A phenylalanine sat in a loop of the target, a bacterial CBS domain-containing protein, with leucines and a tyrosine nearby and two arginines on a neighbouring helix. That was the surface facing our three-helix minibinder. All the structures and binding effects here were inferred by computation, and none was observed in an experiment.

The target sequence was: MGEEVKAREFMRRDLTSVDLDTTVSHVIYLLHESGLASLPVLDEEGRVVGVISERDLIRAALPGYVDMLQSVAFLPSLNQLSRRLREIGDKPVSEFMSTEVIAARPDDNDLYLADLMIRKGLKQIPVLDDHKRLVGVVRRIDLLYRLRQ

The binder started as: SEEEKLKRVLKKLLSLIEGMRKLNEENPNPELEKLIEEKRQEIVDIVNQVEPKYAEDVMIDVQFEFIVESSRIKQ

Predicted structure:
């Protein structure tokens, strides 16, 4: 029965987000520059309506297995992946984002967040207020950093 | 886990196909072409044994991991 640390106490507040029309190329740039594992996608009212991650982008750049197995080459290659990334680069993030948003509240404690990250395989969780607006982000490394103390 | 075992099997089949294709390009061999098709069919059979949405997710990981592993070997 130790003191629990709340998300508001260790969440990052330097927030990076995108809107529905942000291009895939710009999302890749933002993920690269931010060091975040994912970005929240906001609607026109500032509410989080999706999340876009590195894995979502990989998924977007690879063919479905049926198409892969039926292609002339059918072995995936780095060149194919590169071409697909370029082909989708100008498309809006809304086409590829995850719409099941797994989020935390500022008052959620560290143990709950750890459990959520493990159960859902998440490296990062957005923190939302009562109006579904983005107020922070908790990275898995931020949690580990706090727990080492 | 069962998922990791499935991924390992699928990646191994892709690697075998890659190897056989390289050999066939150097010295065309109808038996290699037959084996390549058999291994492709093994992949089809395996993915058809599981739910399609699950197969999609697994094959995304398998494809990406195969690309990375294949690229490392060729360096």

The binder's first two helices met that phenylalanine, the target's Phe74, and its surroundings. The third ran from the target's Tyr65 past Arg55 and Arg59 to Leu78 and Leu81. Each edit changed a binder residue in the parent, meaning the best design up to that point.

We begin with Leu14Ala, in the first helix, where the leucine only grazed the target's Leu75. Computed against the parent, the edit was negative for binding. No reliable pose emerged, and so slight a contact hardly explained the loss. Perhaps the leucine helped hold the binder's own helices together.

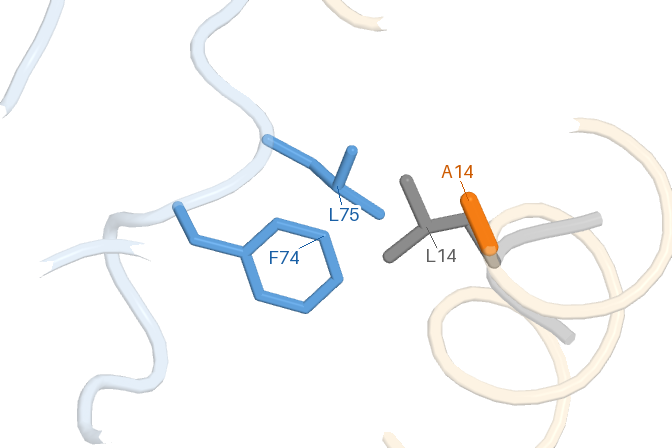
Leu14Ala is shown near the target's Phe74 and Leu75, with the old side chain gray, the new one orange and target residues blue. Only one of the repeated predictions is pictured each time, with dashes for its possible hydrogen bonds; the description keeps to bonds found in a majority of the models.

Ile60Thr + Gln63Met changed the third helix. The isoleucine had rested on the target's Arg59, while the glutamine touched Leu62, Met68 and Pro76 and hydrogen-bonded to the backbone of Pro63. With this pair, predicted binding improved, and the design became the parent. Thr60 met the target's Arg55, Ile58 and Arg59, hydrogen-bonding to the last, and Met63 lay among Leu62, Tyr65, Met68 and Leu75. A hydroxyl beside arginines and a flexible, oily chain among hydrophobic residues both made chemical sense, but their contributions could not be separated.

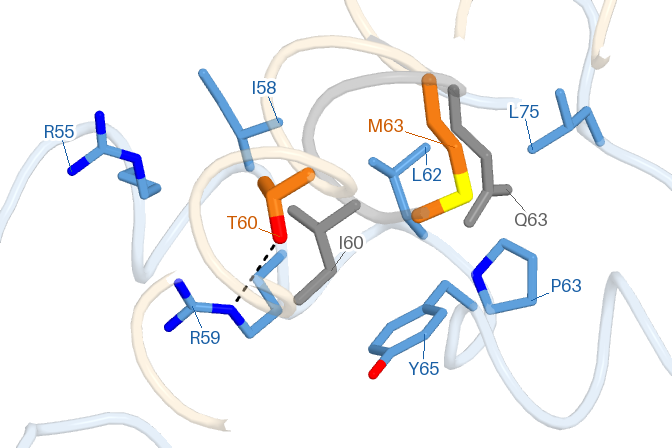
Ile60Thr + Gln63Met is shown with the target's Arg55, Ile58, Arg59, Leu62, Pro63, Tyr65 and Leu75.

Thr60Phe + Ile67Val replaced that threonine along with a third-helix isoleucine that lay against the target's Pro76 and Leu78. The binder carrying them fell far short of the parent in predicted binding. It found no dependable pose. The ring may have crowded the arginines, or the shorter valine may have left a gap.

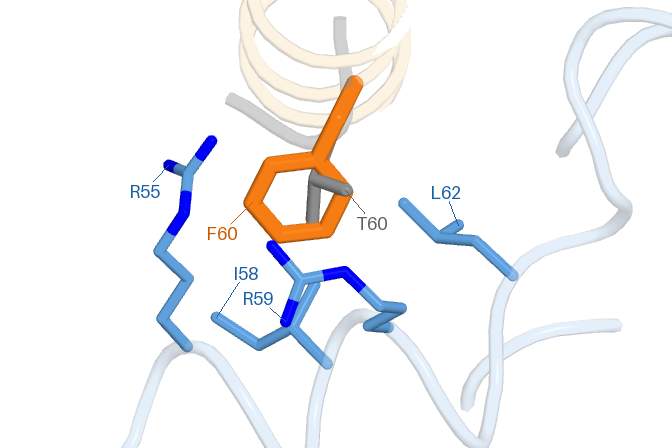
Thr60Phe is shown beside the target's Arg55, Ile58, Arg59 and Leu62.

Lys53Glu reversed a third-helix charge that sat near the target's similarly positive Arg59. The computed result was essentially flat for binding, and the parent stayed. The glutamate ended up near the target's Glu100, so one repulsion had apparently been traded for another.

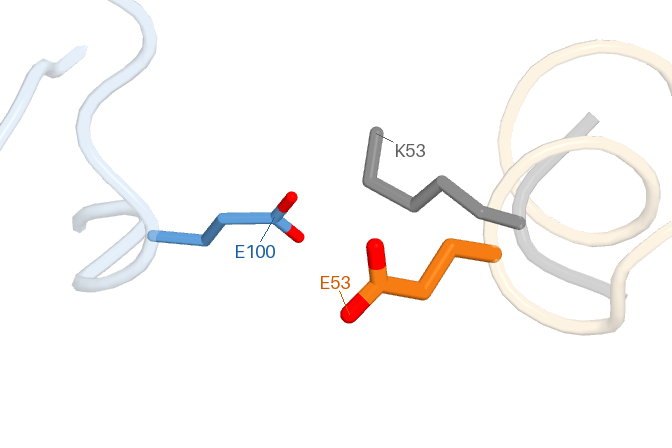
Lys53Glu is shown with the target's Glu100.

Further along that helix, Asp57Ser removed an aspartate that leaned on the target's Arg55 and formed a salt bridge with Arg59. Here, predicted binding suffered badly. The serine made a hydrogen bond to Arg55, but the bridge was gone, as was the bond from the binder's Thr60 to Arg59. A neutral hydroxyl seemed a poor substitute for a negative charge beside two arginines.

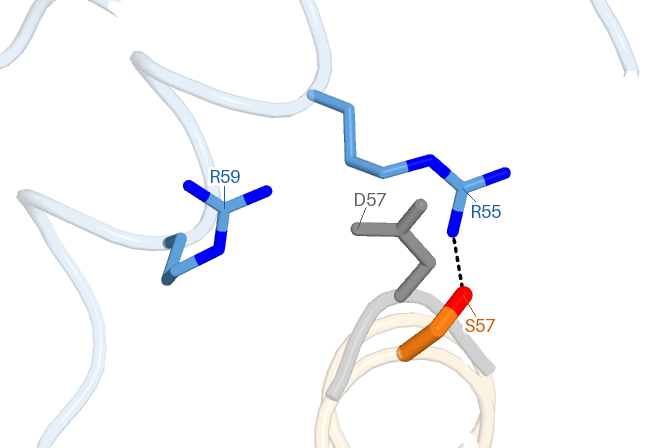
Asp57Ser is shown with the target's Arg55 and Arg59.

Next door, Glu56Met replaced a glutamate lying against the target's Arg59 and Tyr65. This binder was predicted to underperform the parent. Methionine kept the tyrosine contact but no longer touched the arginine. Even without a salt bridge, an acid probably suited this positive neighbourhood better.

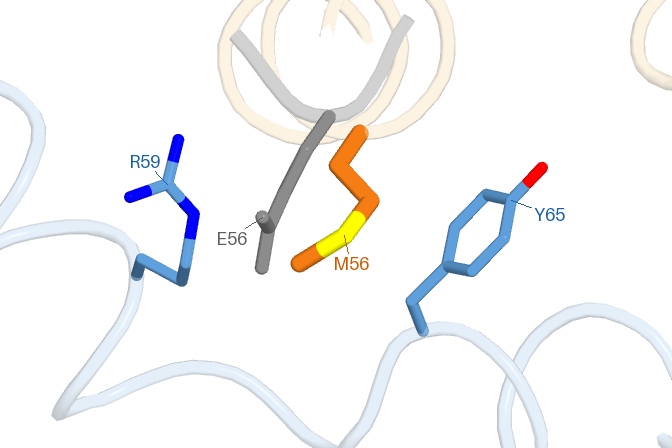
Glu56Met is shown with the target's Arg59 and Tyr65.

Asp57Glu kept the charge of the aspartate that touched the target's Arg55 and bridged to Arg59, while adding one carbon. Against the parent, it was computed to be negative for binding, though less so than serine. The glutamate still touched Arg55, yet Arg59 lost both the salt bridge and its hydrogen bond from the binder's Thr60. The charge apparently had to be delivered at the right distance.

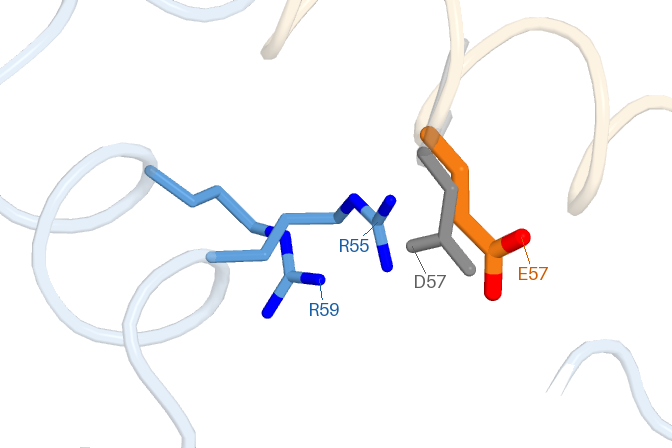
Asp57Glu is shown with the target's Arg55 and Arg59.

Over on the second helix, Arg40Lys exchanged an arginine that rested on the target's Leu69. Predicted binding rose, and this design took over as parent. The lysine kept that contact, hydrogen-bonded to the Leu69 backbone and reached Phe74. The binder's Leu14 and Ile17 also came against Phe74, and its Arg21 bonded to the backbone of the target's Val72. The slimmer side chain may have let the loop settle between the two helices.

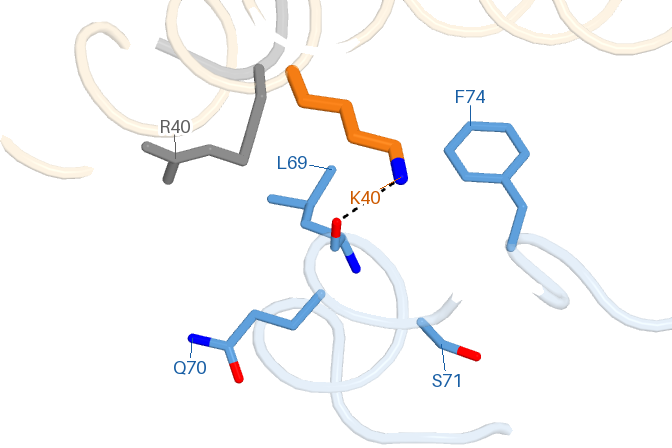
Arg40Lys is shown with the target's Leu69, Gln70, Ser71 and Phe74.

On the same helix, Ile43Lys + Val47Ile altered residues touching the target's Leu69 and Tyr65, respectively. The resulting binder trailed the parent by a wide margin in modelled binding. Lys43 hydrogen-bonded to the backbone of the target's Met68, Ile47 moved over to Leu69, and the first helix's newly gained contacts with Phe74 and Val72 disappeared. Either a charge on this oily patch or the extra bulk could have disturbed the fit.

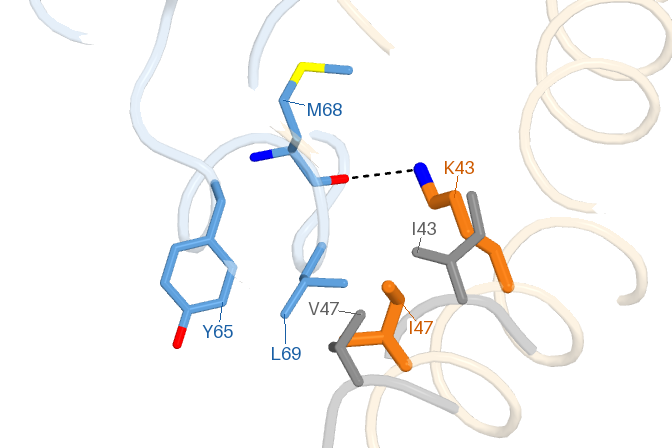
Ile43Lys + Val47Ile is shown with the target's Tyr65, Met68 and Leu69.

Back on the third helix, Phe64Leu took away a ring that lay against the target's Ile58 and Leu81. The computed effect on binding was unfavourable. Leucine held on to Ile58 but missed Leu81, suggesting that a hydrophobic side chain here also needed enough reach.

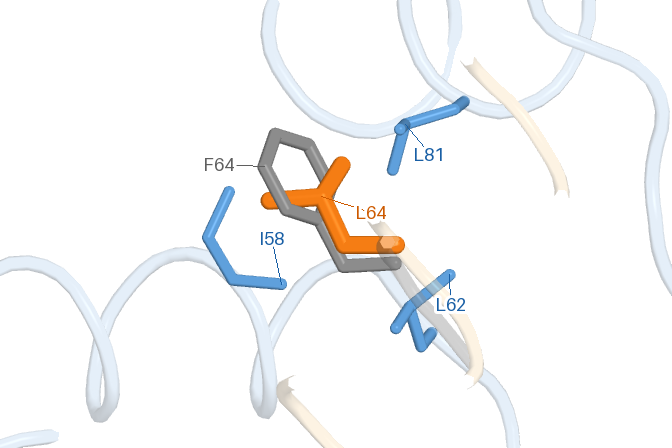
Phe64Leu is shown with the target's Ile58, Leu62 and Leu81.

Asp61Ser + Phe64Glu replaced the same ring together with an aspartate that formed a salt bridge to the target's Arg55. For this combination, predicted binding dropped sharply. Ser61 only brushed Arg59, while Glu64 made its own bridge to Arg55 and touched Ile58 and Arg59, but not Leu81. The binder's Asp57 also lost hold of Arg55. Relocating the acid apparently did not repay those losses, though neither edit alone could be blamed.

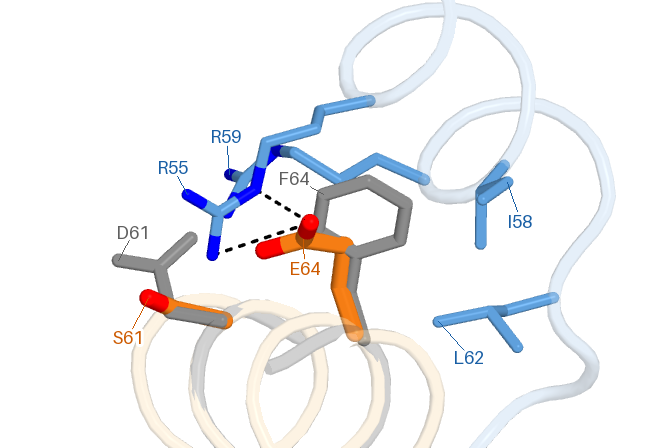
Asp61Ser + Phe64Glu is shown with the target's Arg55, Ile58, Arg59 and Leu62, the old binder laid onto the new pose.

Phe64Tyr added a hydroxyl to the ring resting on the target's Ile58 and Leu81. This binder roughly matched the parent in predicted binding, and phenylalanine was retained. Tyrosine preserved both contacts, consistent with the ring doing the work and the hydroxyl being tolerated.

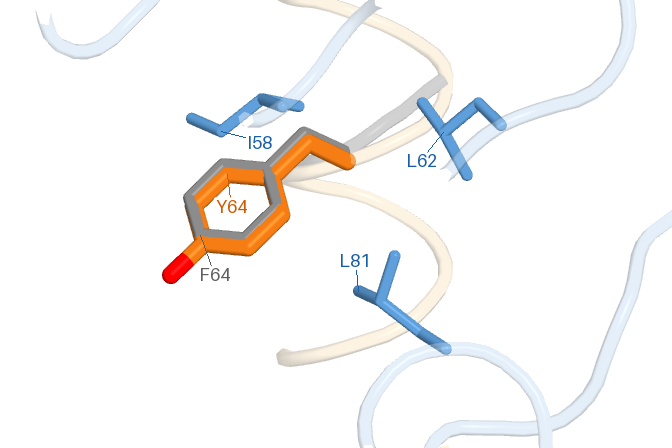
Phe64Tyr is shown with the target's Ile58, Leu62 and Leu81.

Ile43His + Thr60Ile changed the second-helix contact with the target's Leu69 and the third-helix threonine that hydrogen-bonded to Arg59. The computed outcome was strongly negative for binding. His43 left Leu69 and hydrogen-bonded to Tyr65, while Ile60 kept the threonine's neighbours without its hydrogen bond. The binder's Glu56 lost Tyr65, and its Met63 lost Leu75. The cost could have come from either position.

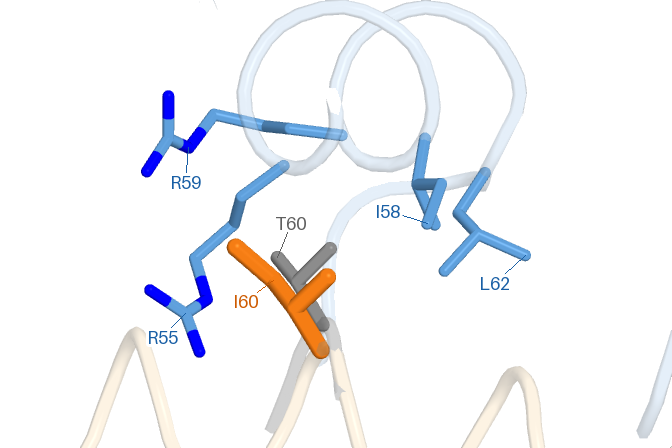
Thr60Ile is shown with the target's Arg55, Ile58, Arg59 and Leu62.

Phe64Ser put a small polar residue in place of the ring on the target's Ile58 and Leu81. Modelled binding fell steeply. Serine touched Ile58 and Arg59 but not Leu81, and the binder's Asp57 and Thr60 stopped leaning on Arg55. Taken together, the variants suggested that a large ring anchored this stretch, with leucine a partial substitute and serine a much poorer one.

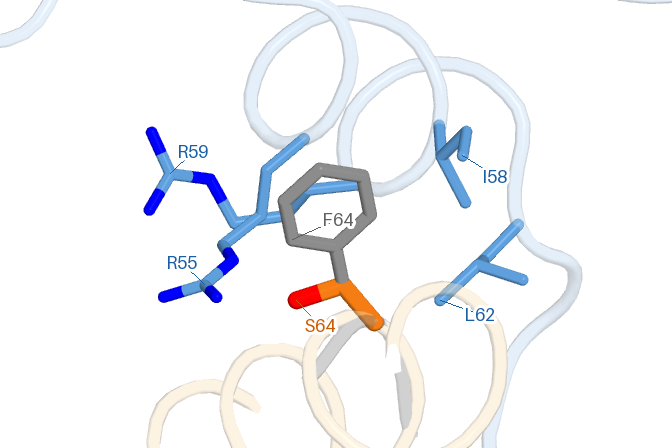
Phe64Ser is shown with the target's Arg55, Ile58, Arg59 and Leu62, the old binder laid onto the new pose.

Val47Arg lengthened and charged a second-helix residue that sat against the target's Tyr65. This binder was expected to bind less well than the parent. Arginine still touched the tyrosine, but the binder's Glu56 and Met63 no longer did, and its Ile43 lost Leu69. The long side chain probably disrupted packing that the compact valine allowed.

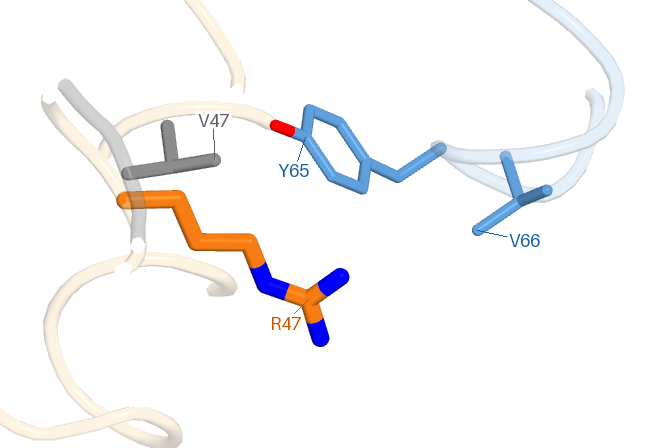
Val47Arg is shown with the target's Tyr65 and Val66.

Phe66Thr shrank a third-helix residue that rested on the target's Leu75. Compared with the parent, it was computed to be positive for binding, and it was kept. Threonine still touched Leu75, although the binder's Leu14 lost that contact and its Lys7 came near the like-charged Arg55 of the target. These contacts did not explain the gain; possibly the ring had been bulkier than the spot required.

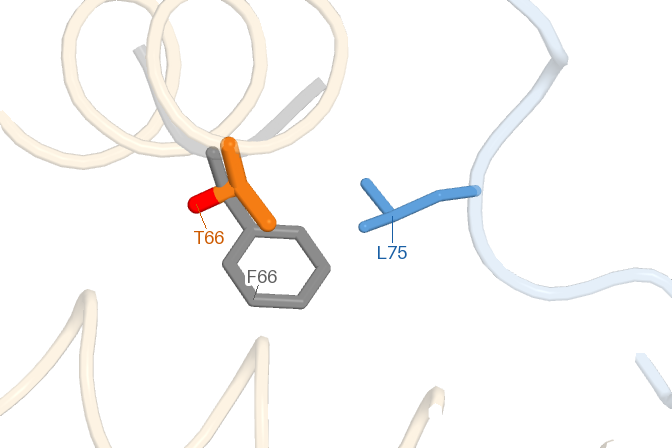
Phe66Thr is shown with the target's Leu75.

That design, carrying Arg40Lys + Ile60Thr + Gln63Met + Phe66Thr, was the best overall. It had a confidently modelled interface and was predicted to bind far better than the starting binder.

Its sequence was: SEEEKLKRVLKKLLSLIEGMRKLNEENPNPELEKLIEEKKQEIVDIVNQVEPKYAEDVMTDVMFETIVESSRIKQ

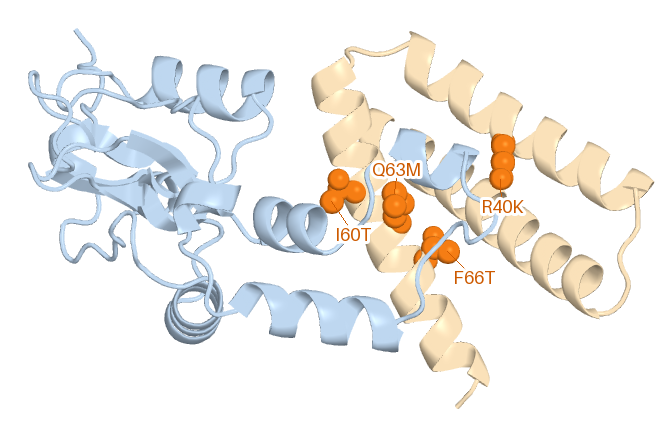
The whole final complex is shown with the target pale blue, the binder pale orange and side chains that differ from the start as orange spheres.

So what did this target want? Around its Phe74 loop, the predictions favoured the binder's Leu14 over alanine and Lys40 over arginine, with Ile17 and Arg21 completing the contacts. Against its Tyr65, Met68 and Leu69, they favoured hydrophobic packing from Ile43, Val47 and Met63. Beside its arginines, they favoured Glu56 and specifically the short Asp57, accompanied by Thr60 and Asp61. Its Ile58 and Leu81 were best served by an aromatic ring at binder position 64, whereas a small threonine at 66 was enough for Leu75, with Ile67 alongside. The preferences at 43, 60, 61, 63 and 67 were less certain, resting only on paired edits.

The predictions argued against shrinking the ring at 64, removing the acids at 56 and 57, lengthening the one at 57, or putting long, charged side chains on the patch around the target's Tyr65 and Leu69. New hydrogen bonds or salt bridges did not rescue designs that gave up established contacts.